Biochemist: Which surface does this nanobody cover on its target, the methylated-DNA--protein-cysteine methyltransferase from Alphaproteobacteria?

The target sequence is: MPQLSLHSPLGPITLSEEEGKIISLDWGWGRDQTETPLLCQAREWLDNWFDDPLAVGAFPFQLDPYGTAYQKKIWAALQEIPVGETTTYGELAKKIGGSPQSVGQAVGRNPIPILIPCHRVVGASSLGGYSGDGGVDDKAWLLRLEGAKFPYHT

The starting nanobody is: EVQLVESGGRLVRTGGSLRLSCAASGFTFSGYAMGWFRQAPGKEREVVAAITLSGSATWHADSVKGRFTISRDNAKNTVYLQMNSLKPEDTAVYYCAAGNIRRLLTGGGDYWGQGTQVTVSS

This is the structural model for those sequences.
């Protein structure tokens, strides 16, 4: 399974591909490095995205995250949230027909952070959690990079 | 031609403050991330801070976090480094550089200034 690592402002990250689709983004430097055309192009897109998320269009390659049908429904809804915007766990739950608690669990199990923008889901009065290595600080950083307004942080 | 010109380096006492400026010309400044690097005598050049092309997000090395602040003014084609609580180990030649964020954070850059000397006396 090909993977390729890159440096980022949030530390090293590793992309993995299967059958021409991105299947995961993991924190840390991967054990193996394979410069497939897809992985090289995804790395270049992420380099540009970290420079200015508003200047790059939507991610142009296919994502294929492993998960349950419910998780995939939520992850698809996350991909509809534009750069610089946020939604709440409650609003997302209303949109998809779930509860804020079950939505939060699915958001937290996102296997492709950044590209599936779980950082854009916040609580009504707080940032909420984030499963990256820097936790809530990484979430705040991503939202600032995107120019997003969010309801509260300290 | 591309030019990056640092200014503001001088002798300051420990605990003092200093603001460096880097004026850019000859390229589309708002299309580049900017970084500050430093090189102390006998040491390798290291990235100190970096800022995205819009200025929306910044990165700072752990050794300066909370003391130094990078900023930019795209209307003036200028990047700044506000340096507070200066220590003798901050003594170095400071360089500004233009590039993308990944390249800057790994010690590279497309364009470089000539440097400005900062000396922190005990």
């Amino acid at each position: 399974m090909p993977q390729l690592s890159l440096h980022s402002p949030l530390g090293p990250i590793t992309l993995s591909e299967e059958e021409g689709k991105i299947i995961s983004l993991d924190w840390g430097w991967g054990r193996d490095q394979t410069e497939t055309p897809l992985l090289c192009q995804a790395r270049e897109w992420l380099d540009n995205w970290f420079d200015d998320p508003l200047a790059v269009g939507a991610f142009p390659f296919q994502l294929d995250p492993y998960g349950t049908a419910y998780q995939k429904k939520i992850w698809a809804a996350l991909q509809e949230i534009p750069v610089g915007e946020t939604t709440t766990y409650g609003e997302l739950a209303k949109k998809i027909g779930g509860s804020p608690q079950s939505v939060g669990q699915a958001v937290g199990r996102n296997p492709i952070p950044i590209l599936i923008p779980c950082h854009r889901v916040v609580g009504a009065s707080s940032l909420g959690g984030y499963s990256g290595d820097g936790g809530v600080d990484d979430k705040a950083w991503l939202l600032r990079l995107e120019g997003a307004k969010f309801p509260y942080h300290t | 031609e591309v030019q990056l010109v640092e200014s503001g380096g001088r002798l300051v006492r420990t605990g003092g403050s200093l603001r460096l400026s880097c004026a850019a010309s000859g390229f589309t400044f708002s299309g580049y991330a900017m970084g500050w690097f430093r090189q102390a005598p006998g040491k390798e050049r290291e990235v100190v801070a970096a800022i995205t092309l819009s200025g929306s997000a910044t990165w700072h090395a752990d050794s300066v976090k909370g003391r130094f602040t990078i900023s930019r003014d795209n209307a003036k084609n200028t990047v700044y480094l506000q340096m507070n609580s200066l220590k003798p180990e901050d003594t170095a030649v400071y360089y500004c550089a233009a590039g993308n964020i990944r390249r800057l954070l790994t010690g590279g850059g497309d364009y470089w200034g000539q440097g400005t000397q900062v000396t922190v006396s005990s």

Structural biologist: It covers a strand and loop near the N terminus, an acidic stretch at the end of a helix, and a hydrophobic patch on a helix near the C terminus. The structures and binding effects may be plausible, but all are computed and none is measured. Numbering runs sequentially along each chain, without an antibody scheme.

Biochemist: What does T52→F do in the binder's CDR2?

Structural biologist: Computed binding goes down. Threonine rests against target L145, whereas the phenylalanine variant has no reliable placement. The ring may be too bulky, though that is an inference.

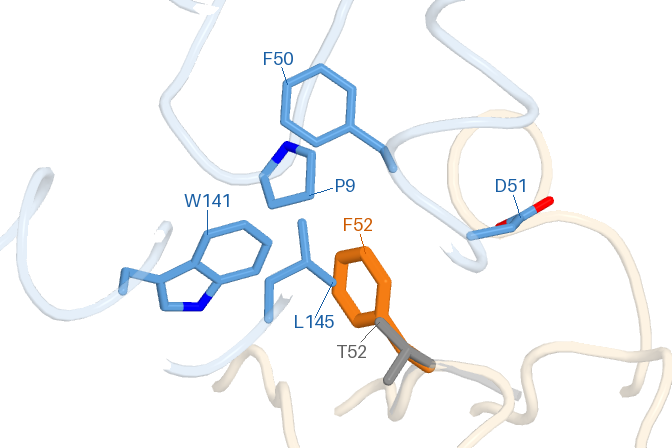
T52→F overlaid on the earlier pose near target F50, W141 and L145, with the old side chain gray, the new one orange and target residues blue. These views use one predicted model apiece and draw its polar contacts as dashes; the text follows the consensus of the predictions, so the two can differ.

Biochemist: And R102→Q, in CDR3?

Structural biologist: Predicted affinity is about the same, so arginine stays. It touches target H7 and D47, forming a salt bridge with the latter. Glutamine touches both and trades the bridge for a hydrogen bond to the H7 backbone, which may compensate. Elsewhere, binder I101 gains contact with target F50, while binder T52 loses target L145.

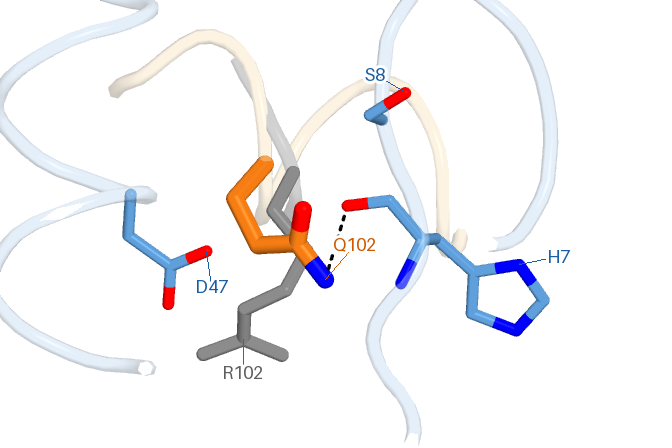
R102→Q beside target H7, S8 and D47.

Biochemist: What about I101→D next door?

Structural biologist: This variant is predicted to bind more weakly. Isoleucine lies against target P9 and D51, and its backbone hydrogen-bonds to D51. Aspartate yields no dependable pose, plausibly because it removes hydrophobic surface and brings a negative charge toward an acidic patch.

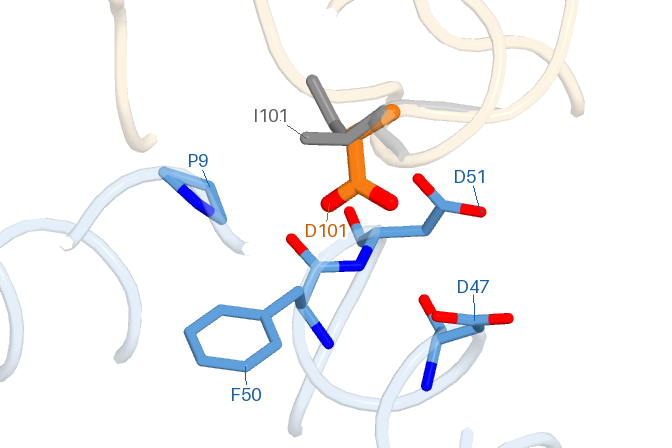
I101→D overlaid on the earlier pose, with target P9, D47, F50 and D51.

Biochemist: Back in CDR2, how does S56→W fare?

Structural biologist: The modelled interaction gets weaker. Serine touches target L145 and hydrogen-bonds to its backbone. Tryptophan's contacts are uncertain, but such a large ring may be hard to fit against the end of that helix.

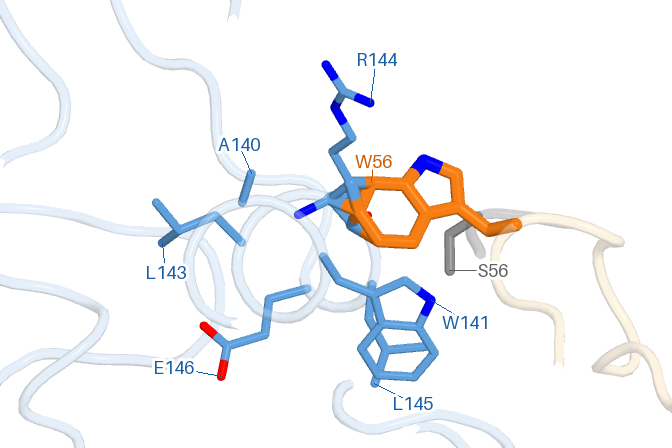
S56→W near target W141, R144, L145 and E146.

Biochemist: What happens with I101→P?

Structural biologist: Predicted affinity decreases, and no trustworthy pose replaces isoleucine's contacts with target P9 and D51. Proline restricts the backbone and lacks an amide hydrogen, so it could disturb both the loop's shape and the hydrogen bond to D51.

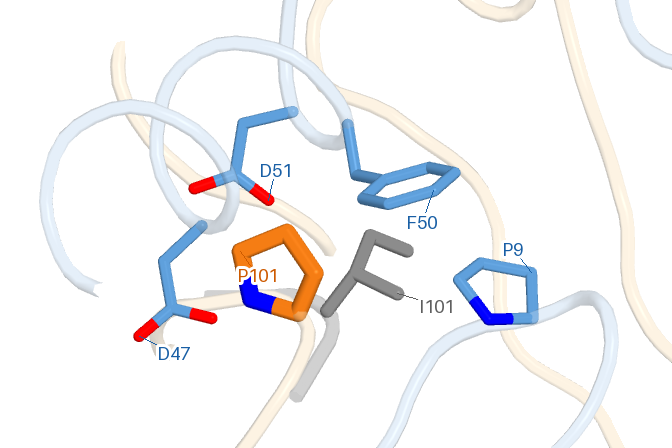
I101→P overlaid on the earlier pose, with target P9, D47, F50 and D51.

Biochemist: And S56→N?

Structural biologist: Computed binding goes up sharply, making this the best design so far. Asparagine still lies against target L145, though without serine's hydrogen bond, and binder I101 gains contact with target F50. The interface may settle more favorably, but the F50 contact also appears with R102→Q, so it doesn't by itself explain the gain.

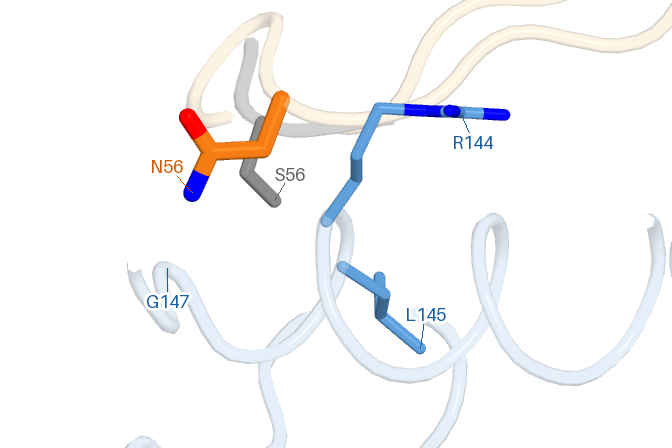
S56→N beside target R144, L145 and G147.

Biochemist: With N56 carried forward, what does T52→Y do?

Structural biologist: The variant is predicted to bind far more weakly. Threonine's contact with target L145 gives way to an uncertain pose. Together with the phenylalanine result, this suggests there is too little room for an aromatic ring.

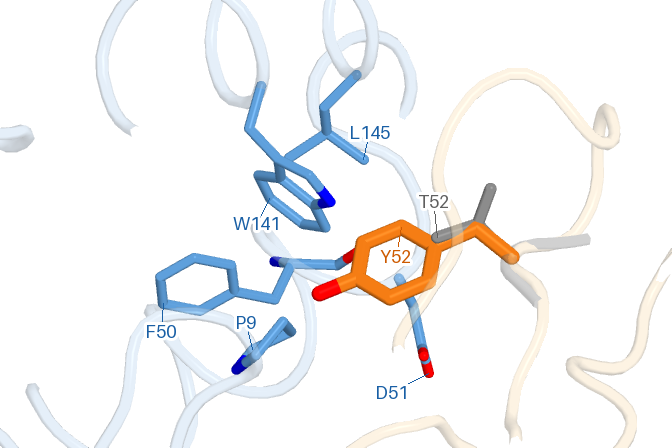
T52→Y overlaid on the earlier pose near target F50, W141 and L145.

Biochemist: How about A57→V?

Structural biologist: Predicted affinity decreases steeply. Alanine's methyl group nestles against target W141 and L145, while the valine variant cannot be placed reliably. Even a hydrophobic patch can reject added carbon if the fit is already close, which may be the case here.

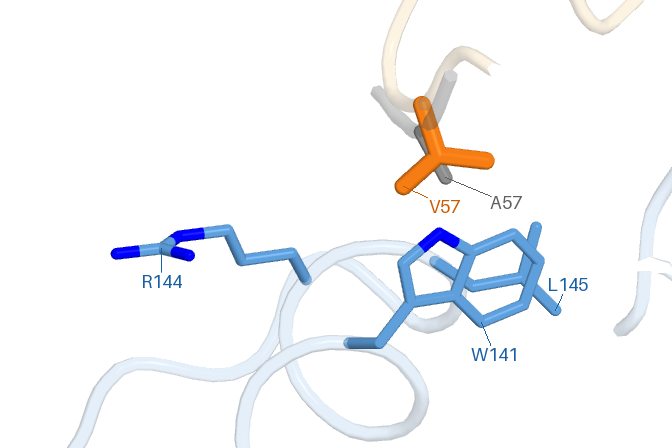
A57→V with target W141, R144 and L145.

Biochemist: And A57→Y at the same position?

Structural biologist: The modelled interaction gets much weaker. No convincing arrangement emerges in which tyrosine takes over alanine's contacts with target W141 and L145. Extra bulk might also pull the neighboring binder T58 away from its backbone hydrogen bond to W141.

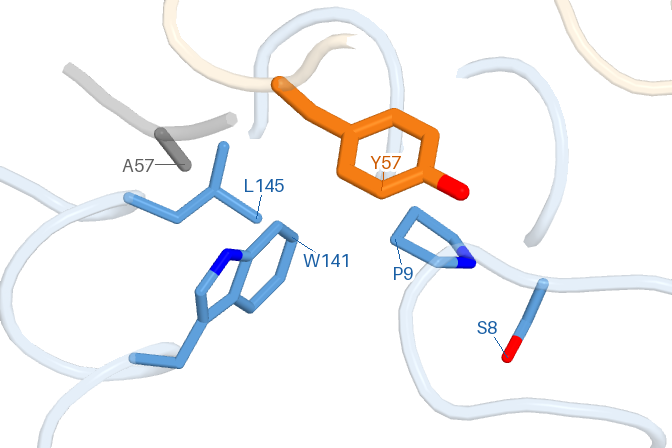
A57→Y with target S8, P9, W141 and L145.

Biochemist: What does N100→K do in CDR3?

Structural biologist: It is predicted to bind more tightly and becomes the best design so far. Asparagine only grazes target D51, whereas lysine lies against it and hydrogen-bonds to target N48. Its reach, and a positive charge near an acidic surface, probably help. Binder L53 loses contact with target D52, evidently an affordable loss.

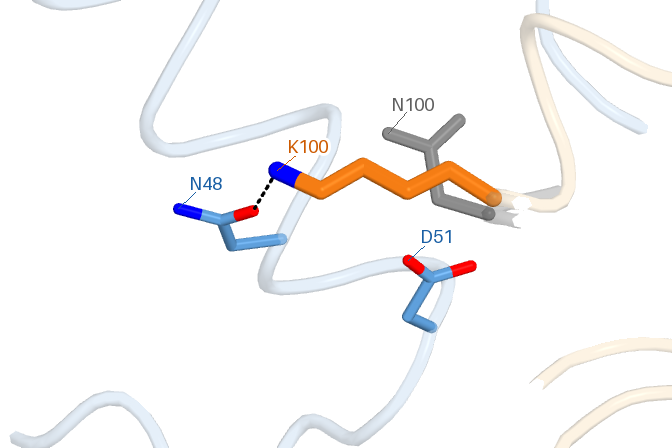
N100→K beside target N48 and D51.

Biochemist: From that design, what about K100→Y?

Structural biologist: Computed binding goes down a long way, so lysine stays. Tyrosine still touches target D51, and binder L53 regains target D52, but the hydrogen bond to target N48 and the positive charge are gone. Simply covering D51 seems insufficient.

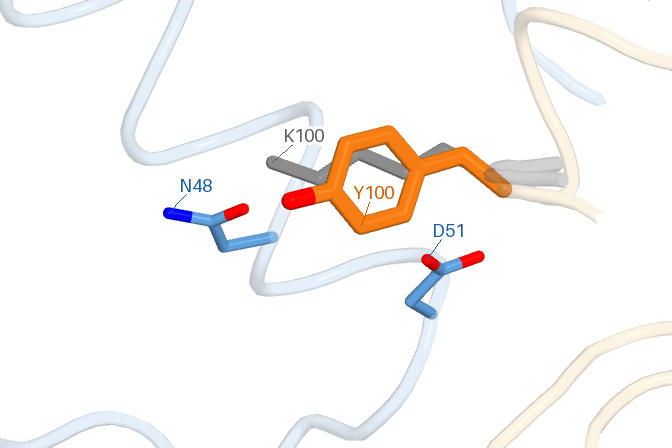
K100→Y beside target N48 and D51.

Biochemist: How does the replacement L105→I compare?

Structural biologist: Predicted affinity increases, and this is now the best design so far. Leucine contacts target P9, while isoleucine contacts both S8 and P9. The side chains are isomers, so the gain probably comes from shape, with branching nearer the backbone suiting this target loop.

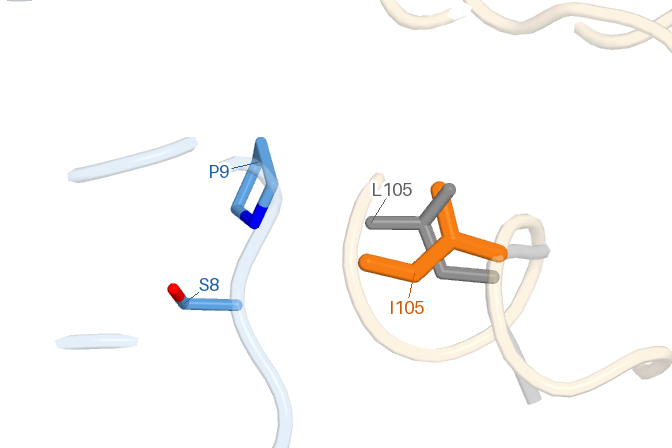
L105→I against target S8 and P9.

Biochemist: Keeping I105, what does R102→K do?

Structural biologist: Computed binding is essentially unchanged, and arginine is retained. Lysine preserves the salt bridge to target D47 but loses contact with target H7, and binder L53 slips off target D51. Given the glutamine result too, this position seems to accept several long polar side chains.

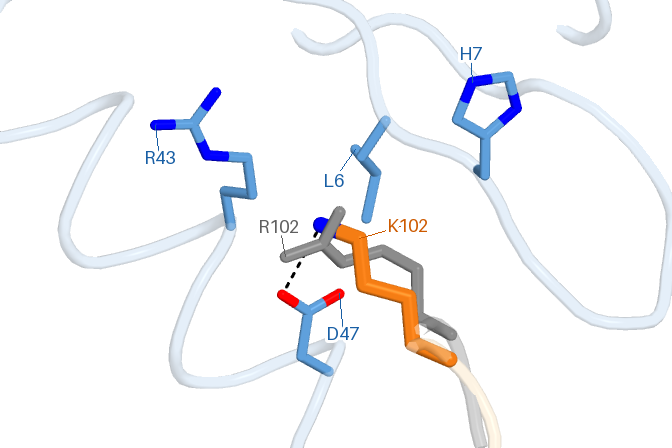
R102→K among target L6, H7, R43 and D47.

Biochemist: And T106→H?

Structural biologist: That variant is predicted to bind much more weakly. Threonine and histidine both rest against target H7, so the contacts don't explain the drop.

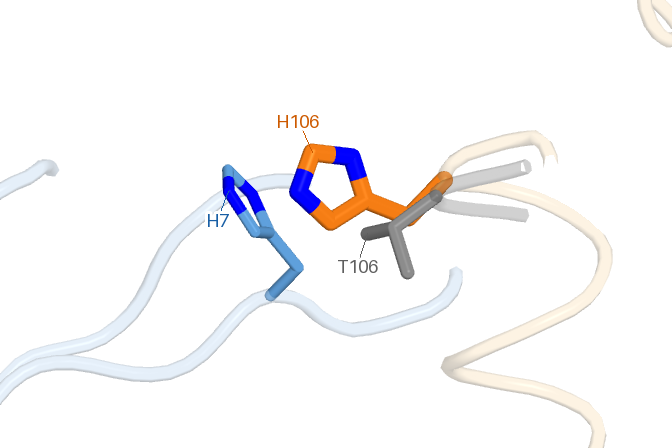
T106→H beside target H7.

Biochemist: What about T52→S in CDR2?

Structural biologist: Predicted affinity decreases greatly. Serine lacks threonine's methyl group and only brushes target L145. Lost packing may contribute, but that contact also disappears with R102→Q at little cost. Threonine's branched shape may therefore help hold the binder's own loop as well.

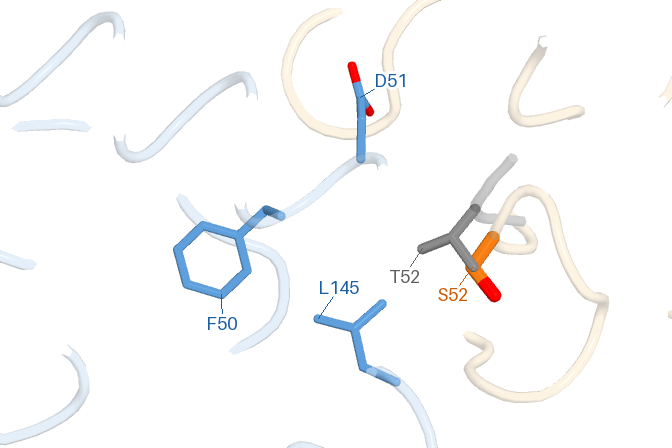
T52→S near target F50, D51 and L145.

Biochemist: How does L53→G turn out?

Structural biologist: The modelled interaction holds about steady, and leucine stays. Glycine gives up leucine's contact with target D51 and makes no lasting one of its own, while binder T52 loses target L145. The leucine side chain appears to add little beside this acidic surface.

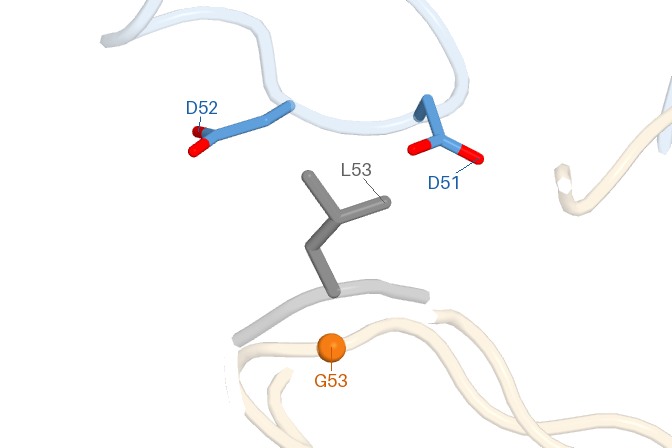
L53→G beside target D51 and D52.

Biochemist: And N56→V?

Structural biologist: Computed binding goes down sharply. Both side chains lie against target L145, so the contacts leave this unexplained. Asparagine's polarity, or its tolerance of backbone conformations that valine disfavors, could matter.

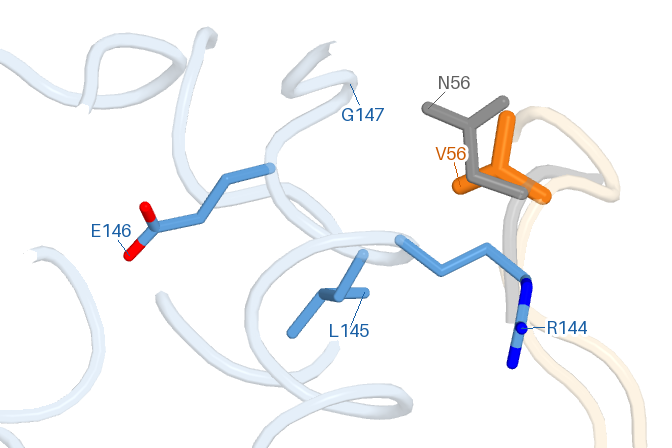
N56→V near target R144, L145, E146 and G147.

Biochemist: Which design ranks highest overall?

Structural biologist: The one carrying S56→N, N100→K and L105→I. It is predicted to bind far more tightly than the start, and its interface is modelled with confidence.

Its sequence is: EVQLVESGGRLVRTGGSLRLSCAASGFTFSGYAMGWFRQAPGKEREVVAAITLSGNATWHADSVKGRFTISRDNAKNTVYLQMNSLKPEDTAVYYCAAGKIRRLITGGGDYWGQGTQVTVSS

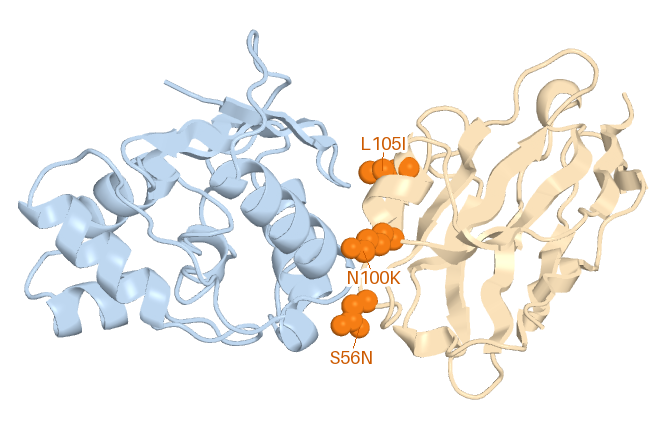
The whole final complex, with the target pale blue, the binder pale orange and the side chains that differ from the start as orange spheres.

Biochemist: So what does this target want from a binder?

Structural biologist: The predictions favor a compact CDR2 against target W141 and L145: threonine at binder position 52, asparagine at 56 and alanine at 57, with a backbone hydrogen bond from T58. Around target P9 they favor hydrophobic contact from binder W59, I101 and I105, although W59 is never varied. At the acidic helix they favor lysine at binder position 100, reaching target N48 and D51, alongside the backbone hydrogen bond from I101.

Binder position 102 tolerates arginine, lysine or glutamine, and 53 can lose its side chain. The predictions disfavor aromatic rings or serine at 52, tryptophan or valine at 56, larger residues at 57, tyrosine at 100, aspartate or proline at 101, and histidine in place of T106 against target H7.